# An antibody Fv against a MerR family regulator, residue by residue

The surface this antibody covers is mostly helical, with exposed leucines and aromatic rings set among glutamines, glutamates and arginines. It belongs to a MerR family DNA-binding transcriptional regulator from unclassified Bacillota.

Target sequence: MRLHGPDEPVYTIGVAARLLGVNPQTLRQIEREGLLEPARTEANMRLYSQNDLMLLQRICFLVREEGVNLAGVKMILQIESKHGNTTIRYREVTQRVSRGARPDEGNGNS

Starting Fv: VH: QVQLVQSGAEVKKPGASVKVSCKAFGYTFTDYSIHWVRQAPGQGLEWVGWIRPNNGKTNYAQKFQGRVTMTRDTSISTAYMELSRLRSDDTAVYYCARLDLRTAGLDIWGQGTMVTVSS VL: DIQMTQSPSSVSASVGDRVTIACRASESIIFSLNWYQQRPGKAPQLLIYAASNLESGVPSRFSGSGSGTDFTLTINSLQPEDFATYYCQQWRSKERTFGGGTKLEIK

In silico complex, binder last:
Amino acid sequence: MRLHGPDEPVYTIGVAARLLGVNPQTLRQIEREGLLEPARTEANMRLYSQNDLMLLQRICFLVREEGVNLAGVKMILQIESKHGNTTIRYREVTQRVSRGARPDEGNGNS
Amino acid sequence: QVQLVQSGAEVKKPGASVKVSCKAFGYTFTDYSIHWVRQAPGQGLEWVGWIRPNNGKTNYAQKFQGRVTMTRDTSISTAYMELSRLRSDDTAVYYCARLDLRTAGLDIWGQGTMVTVSS
Amino acid sequence: DIQMTQSPSSVSASVGDRVTIACRASESIIFSLNWYQQRPGKAPQLLIYAASNLESGVPSRFSGSGSGTDFTLTINSLQPEDFATYYCQQWRSKERTFGGGTKLEIK
């Protein structure tokens, strides 16, 4: 039984983290990387939808299976959204990120 | 054409080991994890584990931990699964399959290798 | 690890029928569920990924639904080639697990 629509933001960060098997700081970091921006309550608490959890599960899967950081996941997802077929480019993106080709936090460009 | 081709059927006695090969064709072998799945006669599918060919990293189902070893030889685009201390309930068809990261699914399967363990 | 329970274990149906197959996870897997079809004597084939998305080349008579712990595969207007065994598989955890399978037989 579905109690709410798939885009309705209903899960707090604590519940979402528990469902995903990660700590909440991982979800905050995913947001900081621009991978997913959750809705906010009037009290500024994060709320996630079921579709948000689907994307988060995919992000966690990619980190687990490829061992890449969140910047690498972002590149993979961006390639997927542009091409519709991700198998052609995964190795090149993974190798580039693993070799430190990604923008670094603390880069003086800001 | 993209395919996985496995080694031929094996007959073993209890206590022996078996090593099944899985050769990749038509794609870049190191781009995809290879999963191993077995199926006892008349039974369902059982996940054994995976190997990542680019670095040799593995992940095994707990049931097989300590008895299974997955390896690869990237120069010949071939993955291997070795199962030791065989017993009769290891009799099964052993499949290798390629993981597609987009779907988290096994999109290309080998033809299967029958391993029979009988005393 | 996460146990997957399929029901029914077998079903008899006729060409043209609508069939629904259930898969239940022992804990929430959100959407991390794929469906496979295995025809007699053949390797399995990916049918549906992430609970509801059809793999390339899969006919639209197949559909998947569900999230969390309860999932269904529906086949509308069965065709002769649909008589096979169907397996669900979770990929939420490091250790993947399959359901026990549902054999779809011609009536």

However plausible they look, all structures and binding effects here are computed, not measured.

Binder residues are marked HC (heavy chain) or LC (light chain), and unmarked residues are the target's. Numbering is sequential along each chain and follows no antibody scheme. Each step builds on, and is compared with, the reference: the best design so far.

## The polar rim

Step 1 is LC p.Ser93Glu, in CDR-L3, where the serine grazes Arg64. Basically, it pushes predicted binding nowhere. The glutamate only brushes Arg64 and Glu65, and a new salt bridge from LC Arg96 to Glu65 brings no evident benefit.

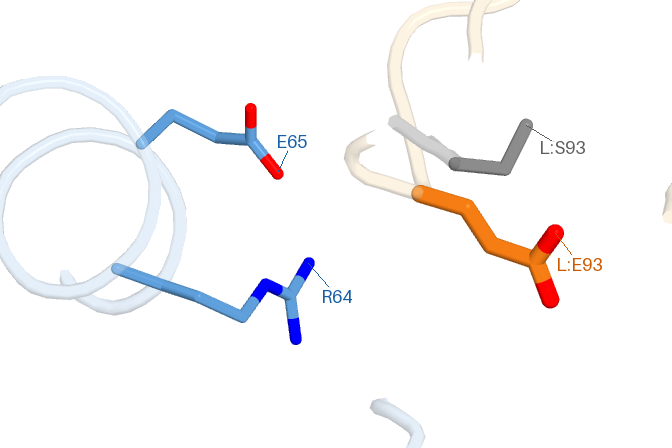
LC p.Ser93Glu, with the old side chain gray, the new one orange, and target Arg64 and Glu65 blue. Here and below, any dashes link polar atoms that lie close in one sampled model; some don't hold up in repeat predictions, and the text doesn't count them.

Step 2, HC p.Asp100Gln, neutralizes a CDR-H3 aspartate that just reaches Thr87. The variant's modelled binding parallels the reference. Glutamine makes equally faint contact, now with Tyr90, suggesting that neither side chain contributes much.

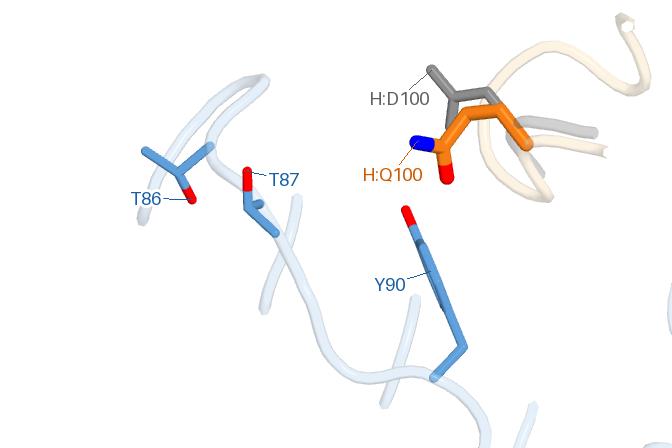
HC p.Asp100Gln with target Thr86, Thr87 and Tyr90.

## The hydrophobic patches and their edges

Step 3 pairs HC p.Leu101Ile with LC p.Ile30Thr. The CDR-H3 leucine nestles among Phe61, Leu62, Glu66 and Tyr90, while the CDR-L1 isoleucine covers Leu19, Leu20 and Leu53. With both substitutions, the Fv is expected to bind far less strongly. No reliable pose emerges. Reshaping one hydrophobic contact while making another smaller and more polar may loosen both, but their effects cannot be separated.

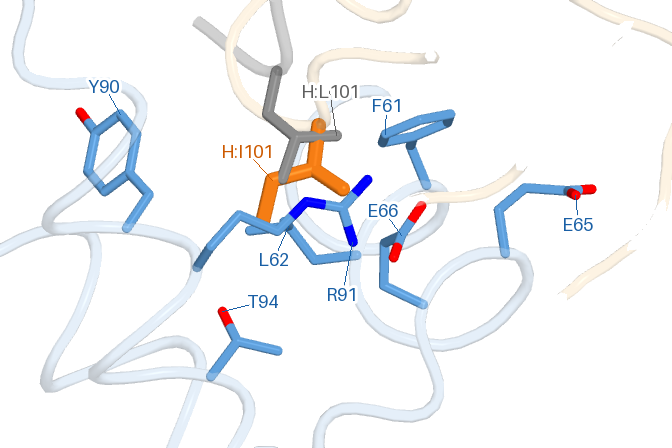
HC p.Leu101Ile with target Phe61, Leu62, Glu66 and Tyr90.

Step 4 is HC p.Thr30His, at a CDR-H1 threonine that skims Arg91. Computed binding basically stays put. Histidine skims the same residue, so this position is probably too peripheral to matter much.

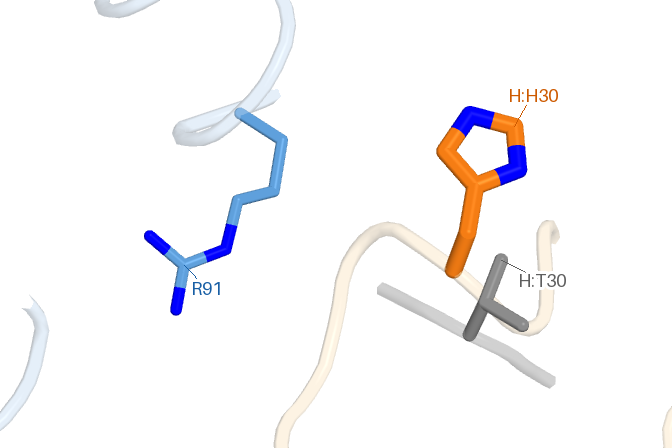
HC p.Thr30His with target Arg91.

Step 5, LC p.Phe31Arg, replaces a CDR-L1 ring resting on Met54. The variant's predicted binding matches the reference. Arginine also rests on Met54, its long carbon stem plausibly standing in for the ring, and the heavy chain picks up contacts with Tyr90.

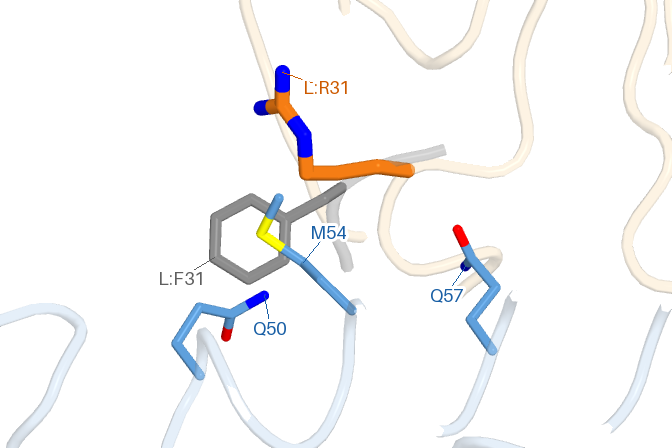
LC p.Phe31Arg with target Gln50, Met54 and Gln57.

Step 6 is HC p.Leu101Gln, changing only the leucine that meets Phe61, Leu62, Glu66 and Tyr90. Edited this way, the binder is predicted to hold the target less strongly. Its placement is uncertain, but a polar amide is likely a poor match for this largely nonpolar patch.

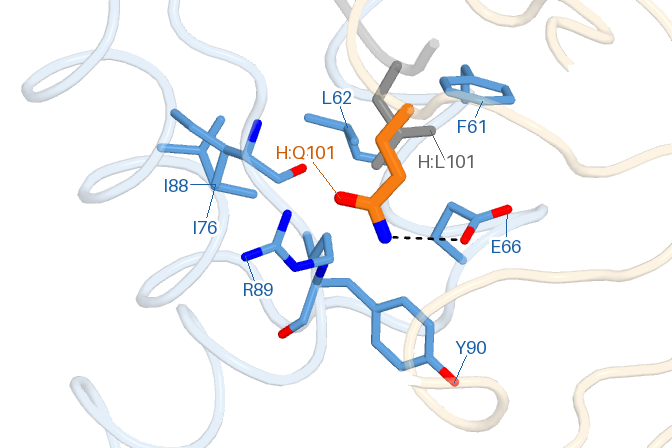
HC p.Leu101Gln with target Phe61, Leu62, Glu66 and Tyr90.

Step 7 is LC p.Arg92Asn. This CDR-L3 arginine hydrogen-bonds to the backbone of Leu19 and, through its own backbone, to Arg64. The substitution pushes modelled binding downward. There is no trustworthy pose to inspect, though asparagine may simply be too short to reach Leu19.

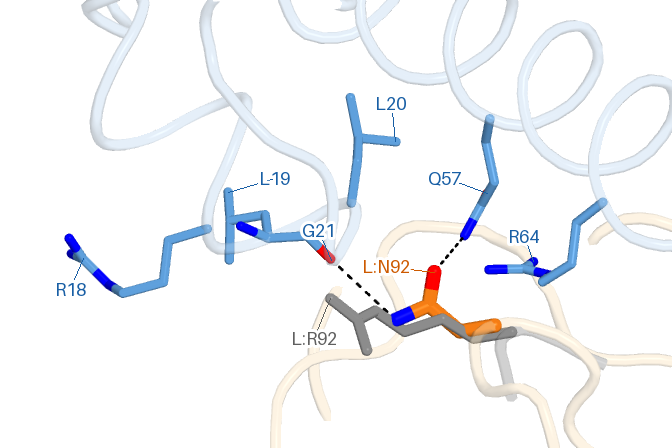
LC p.Arg92Asn with target Leu19, Leu20, Gln57 and Arg64.

Step 8, HC p.Tyr32Val, removes a CDR-H1 ring that hardly meets Thr87. The variant's computed binding is on a par with the reference. Valine grazes Glu66, and other heavy-chain residues gain contacts with Phe61, Glu65 and Glu66. The ring appears dispensable, and the starting Fv remains the reference.

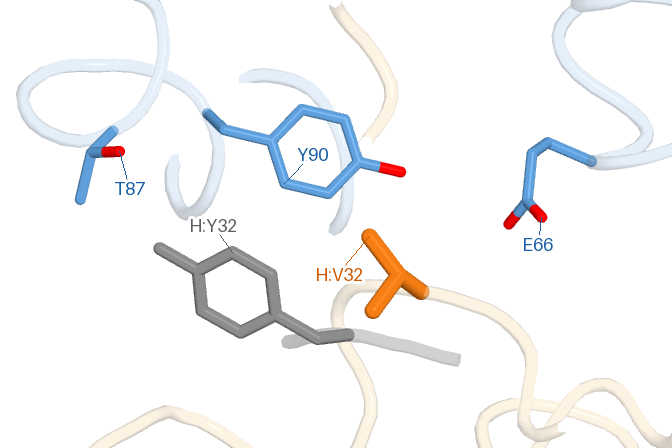
HC p.Tyr32Val with target Glu66, Thr87 and Tyr90.

## Along the Gln57 helix

Step 9 is LC p.Ser32Ala, at a CDR-L1 serine that lies against Gln57 and hydrogen-bonds to it. With alanine here, the Fv is expected to bind more strongly, and it becomes the reference. Alanine still lies against Gln57 but bonds through its backbone. LC Ile29 adds another backbone bond to Gln57, LC Ile30 closes against that glutamine, and HC Leu99 meets Phe61. Losing the hydroxyl probably lets the loop's main chain settle around the target's amide.

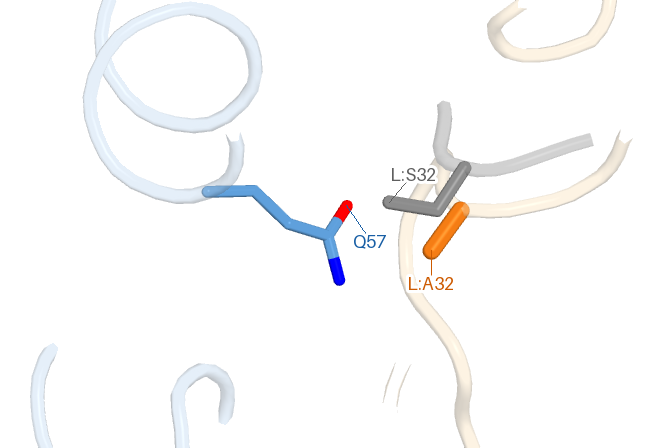
LC p.Ser32Ala with target Gln57.

Step 10, HC p.Arg102Lys, alters a CDR-H3 arginine in glancing contact with Arg58, Glu80 and Asn85. Basically, predicted binding does not budge. Lysine hovers just as loosely by Arg58, Glu80 and Thr86, presumably because one flexible cation can replace the other.

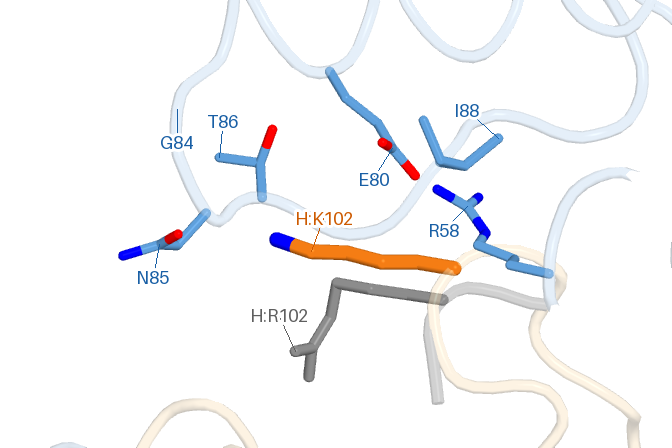
HC p.Arg102Lys with target Arg58, Glu80, Asn85 and Thr86.

Step 11 combines LC p.Ala32Gly, at the alanine against Gln57, with LC p.Arg96Glu, at a CDR-L3 arginine that brushes Phe61. The variant's modelled binding falls far short of the reference, with no dependable pose. Glycine may slacken CDR-L1, or the new acid may be repelled by Glu65. Either or both could be responsible.

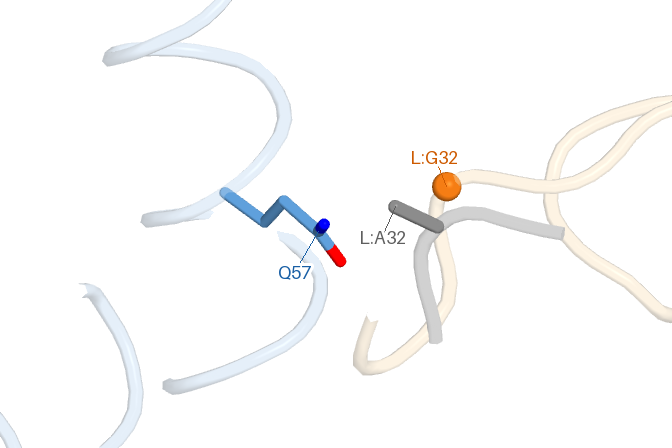
LC p.Ala32Gly with target Gln57.

Step 12 is LC p.Ile29His, at a CDR-L1 residue whose backbone bonds to Gln57. With this change, the binder is predicted to bind less strongly. The pose shifts and histidine leans on Leu19, while the Gln57 bond disappears. LC Ile30 lets go of Leu20 and Gln57, and LC Phe31 of Gln50. The isoleucine probably holds the loop in shape for its neighbors.

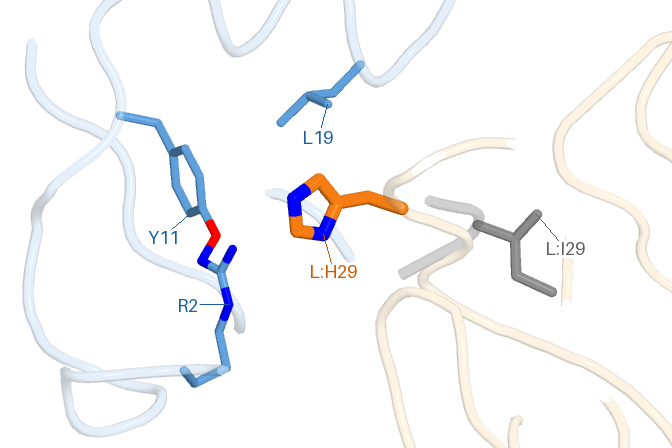
LC p.Ile29His, with the old binder overlaid on the new pose, beside target Arg2, Tyr11 and Leu19.

## The Tyr90 helix and the Leu19 patch

Step 13 brings HC p.Asp31Phe and HC p.Tyr32His together in CDR-H1. The aspartate lightly touches Arg89 and Arg91, and the tyrosine just reaches Thr87 and Ile88. The pair pushes computed binding upward, and both enter the reference. Phenylalanine lies against Arg91 and Gln95, whereas histidine has no lasting target contact. The added packing is a plausible cause, but neither substitution is tested alone.

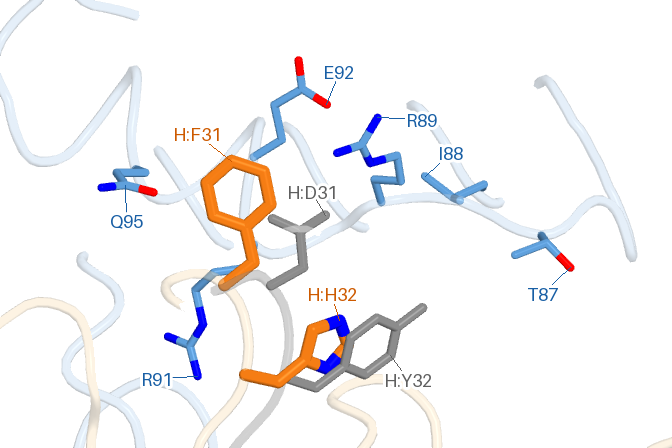
HC p.Asp31Phe and HC p.Tyr32His with target Thr87, Ile88, Arg91 and Gln95.

Step 14 joins HC p.Phe31Ile, at the ring on Arg91 and Gln95, with LC p.Ile30Val, at the isoleucine on Leu19, Leu20 and Gln57. The variant's predicted binding parallels the reference. HC Ile31 finds Tyr90 and Thr94, while LC Val30 only skims Leu19 and Gln57. Both nonpolar replacements may be tolerated, or their effects may cancel.

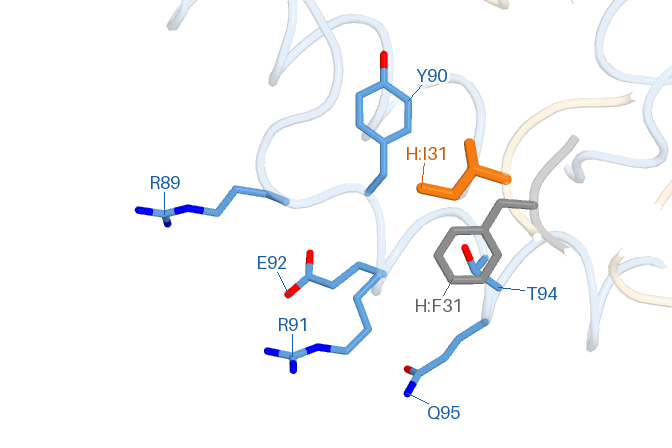
HC p.Phe31Ile with target Tyr90, Arg91, Thr94 and Gln95.

Step 15 is HC p.Arg102Trp, where the arginine now rests on Tyr90. Given tryptophan here, the Fv is expected to bind far less strongly. The indole presses against Arg58, Ile76, Leu77, Glu80, Thr86 and Tyr90 and hydrogen-bonds to Glu80, which hardly explains a loss. However, the pose shifts, and HC Phe31 trades Arg91 for Arg99, so the bulk may fit only by displacing the binder.

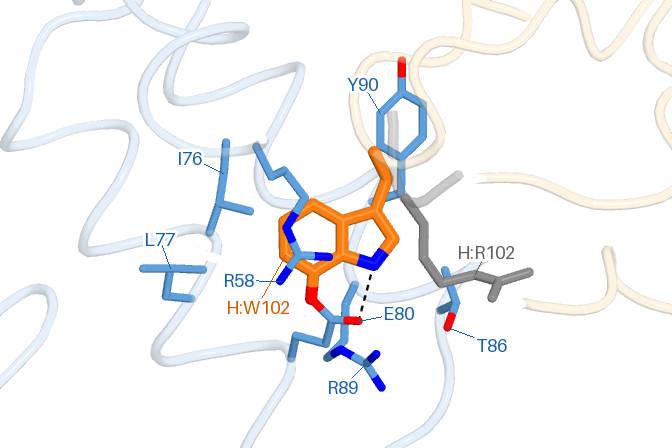
HC p.Arg102Trp with target Arg58, Ile76, Leu77, Glu80 and Tyr90.

Step 16, LC p.Ile30Leu, moves a branch in the side chain covering Leu19, Leu20 and Gln57. Basically, it lifts modelled binding, and this design becomes the reference. Leucine keeps the same partners, and HC Arg102 gains contact with Glu80. A better shape match is plausible, though the contacts alone do not establish it.

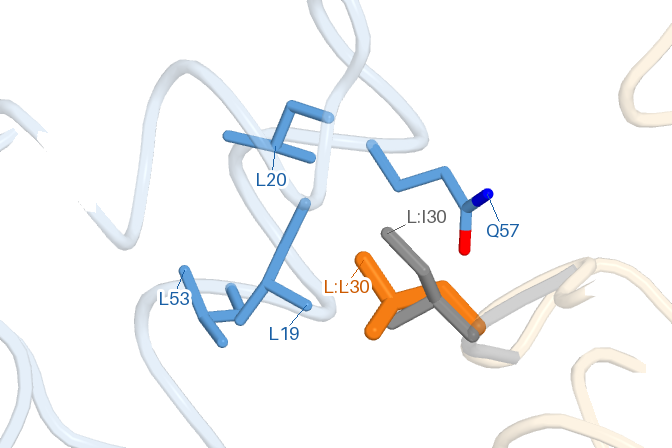
LC p.Ile30Leu with target Leu19, Leu20, Leu53 and Gln57.

Step 17 is HC p.Phe31Trp, enlarging a ring that now spans Tyr90, Arg91, Glu92, Thr94 and Gln95. The variant's computed binding is level with the reference, so phenylalanine stays. Tryptophan covers only Tyr90 and Arg91, but its backbone bonds to Tyr90, perhaps an even trade.

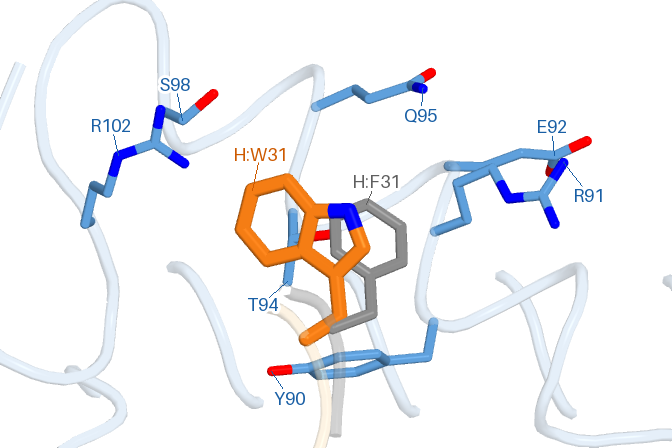
HC p.Phe31Trp with target Tyr90, Arg91, Glu92, Thr94 and Gln95.

## The charged stretch from Arg64 to Glu66

Step 18 couples HC p.Ser33Arg with LC p.Lys94Arg. The CDR-H1 serine hydrogen-bonds to Glu66, and the CDR-L3 lysine grazes Glu65. With both, the binder is predicted to bind less strongly. HC Arg33 forms salt bridges with Glu65 and Glu66, but HC Trp50 loses its bond to Glu65, and HC Leu99 leaves Phe61 and Glu66. LC Arg94 and LC Arg96 also sit near the like-charged Arg64. Repulsion and lost contacts may outweigh the bridges, though each substitution's share is unknown.

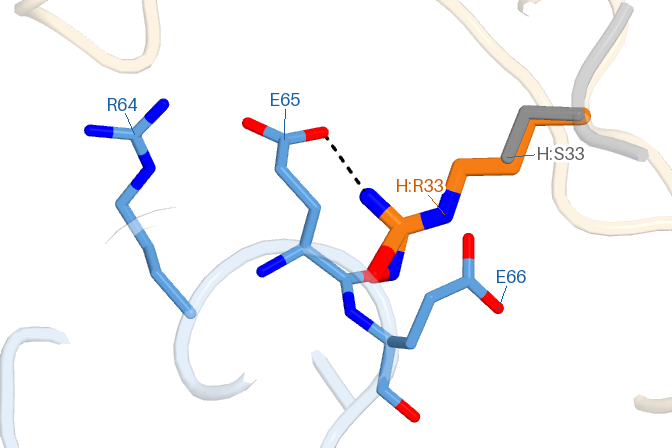
HC p.Ser33Arg with target Arg64, Glu65 and Glu66.

## The interface as a whole

The best design comes from step 16 and is predicted to bind far better than the start. It carries LC p.Ser32Ala, HC p.Asp31Phe, HC p.Tyr32His and LC p.Ile30Leu.

Final Fv: VH: QVQLVQSGAEVKKPGASVKVSCKAFGYTFTFHSIHWVRQAPGQGLEWVGWIRPNNGKTNYAQKFQGRVTMTRDTSISTAYMELSRLRSDDTAVYYCARLDLRTAGLDIWGQGTMVTVSS VL: DIQMTQSPSSVSASVGDRVTIACRASESILFALNWYQQRPGKAPQLLIYAASNLESGVPSRFSGSGSGTDFTLTINSLQPEDFATYYCQQWRSKERTFGGGTKLEIK

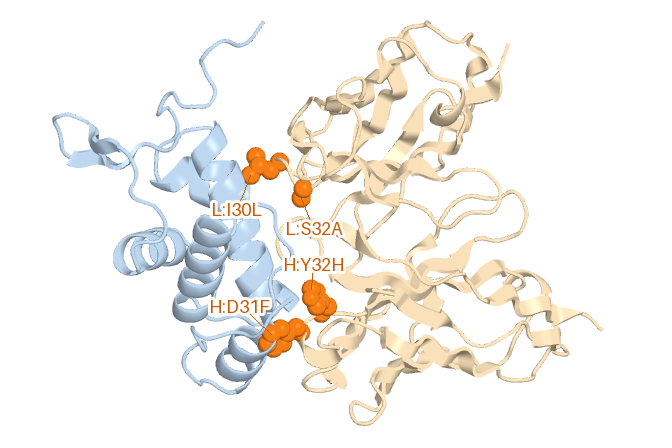
The final complex, with the target pale blue, the binder pale orange, and side chains that differ from the start as orange spheres.

On the light chain, the predictions favor a CDR-L1 that offers its backbone to Gln57, with isoleucine at LC 29 and a small alanine at LC 32. They prefer leucine at LC 30 against Leu19 and Leu20, and a long arginine at LC 92 reaching the Leu19 backbone. LC Trp91 covers Gln57 and Phe61, although it is never varied.

On the heavy chain, they favor leucine at HC 101 against Leu62, Glu66 and Tyr90, and a sizable nonpolar residue at HC 31 on the Tyr90 helix, tested only alongside HC His32. Arginine or lysine suits HC 102. The swaps at LC 31, LC 93, HC 30 and HC 100 change little.

They argue against a polar amide at HC 101, a bulky ring at HC 102, histidine at LC 29, and glycine at LC 32 combined with an acid at LC 96. Be wary, too, of crowding arginines around Glu65 and Glu66, since Arg64 sits right beside them.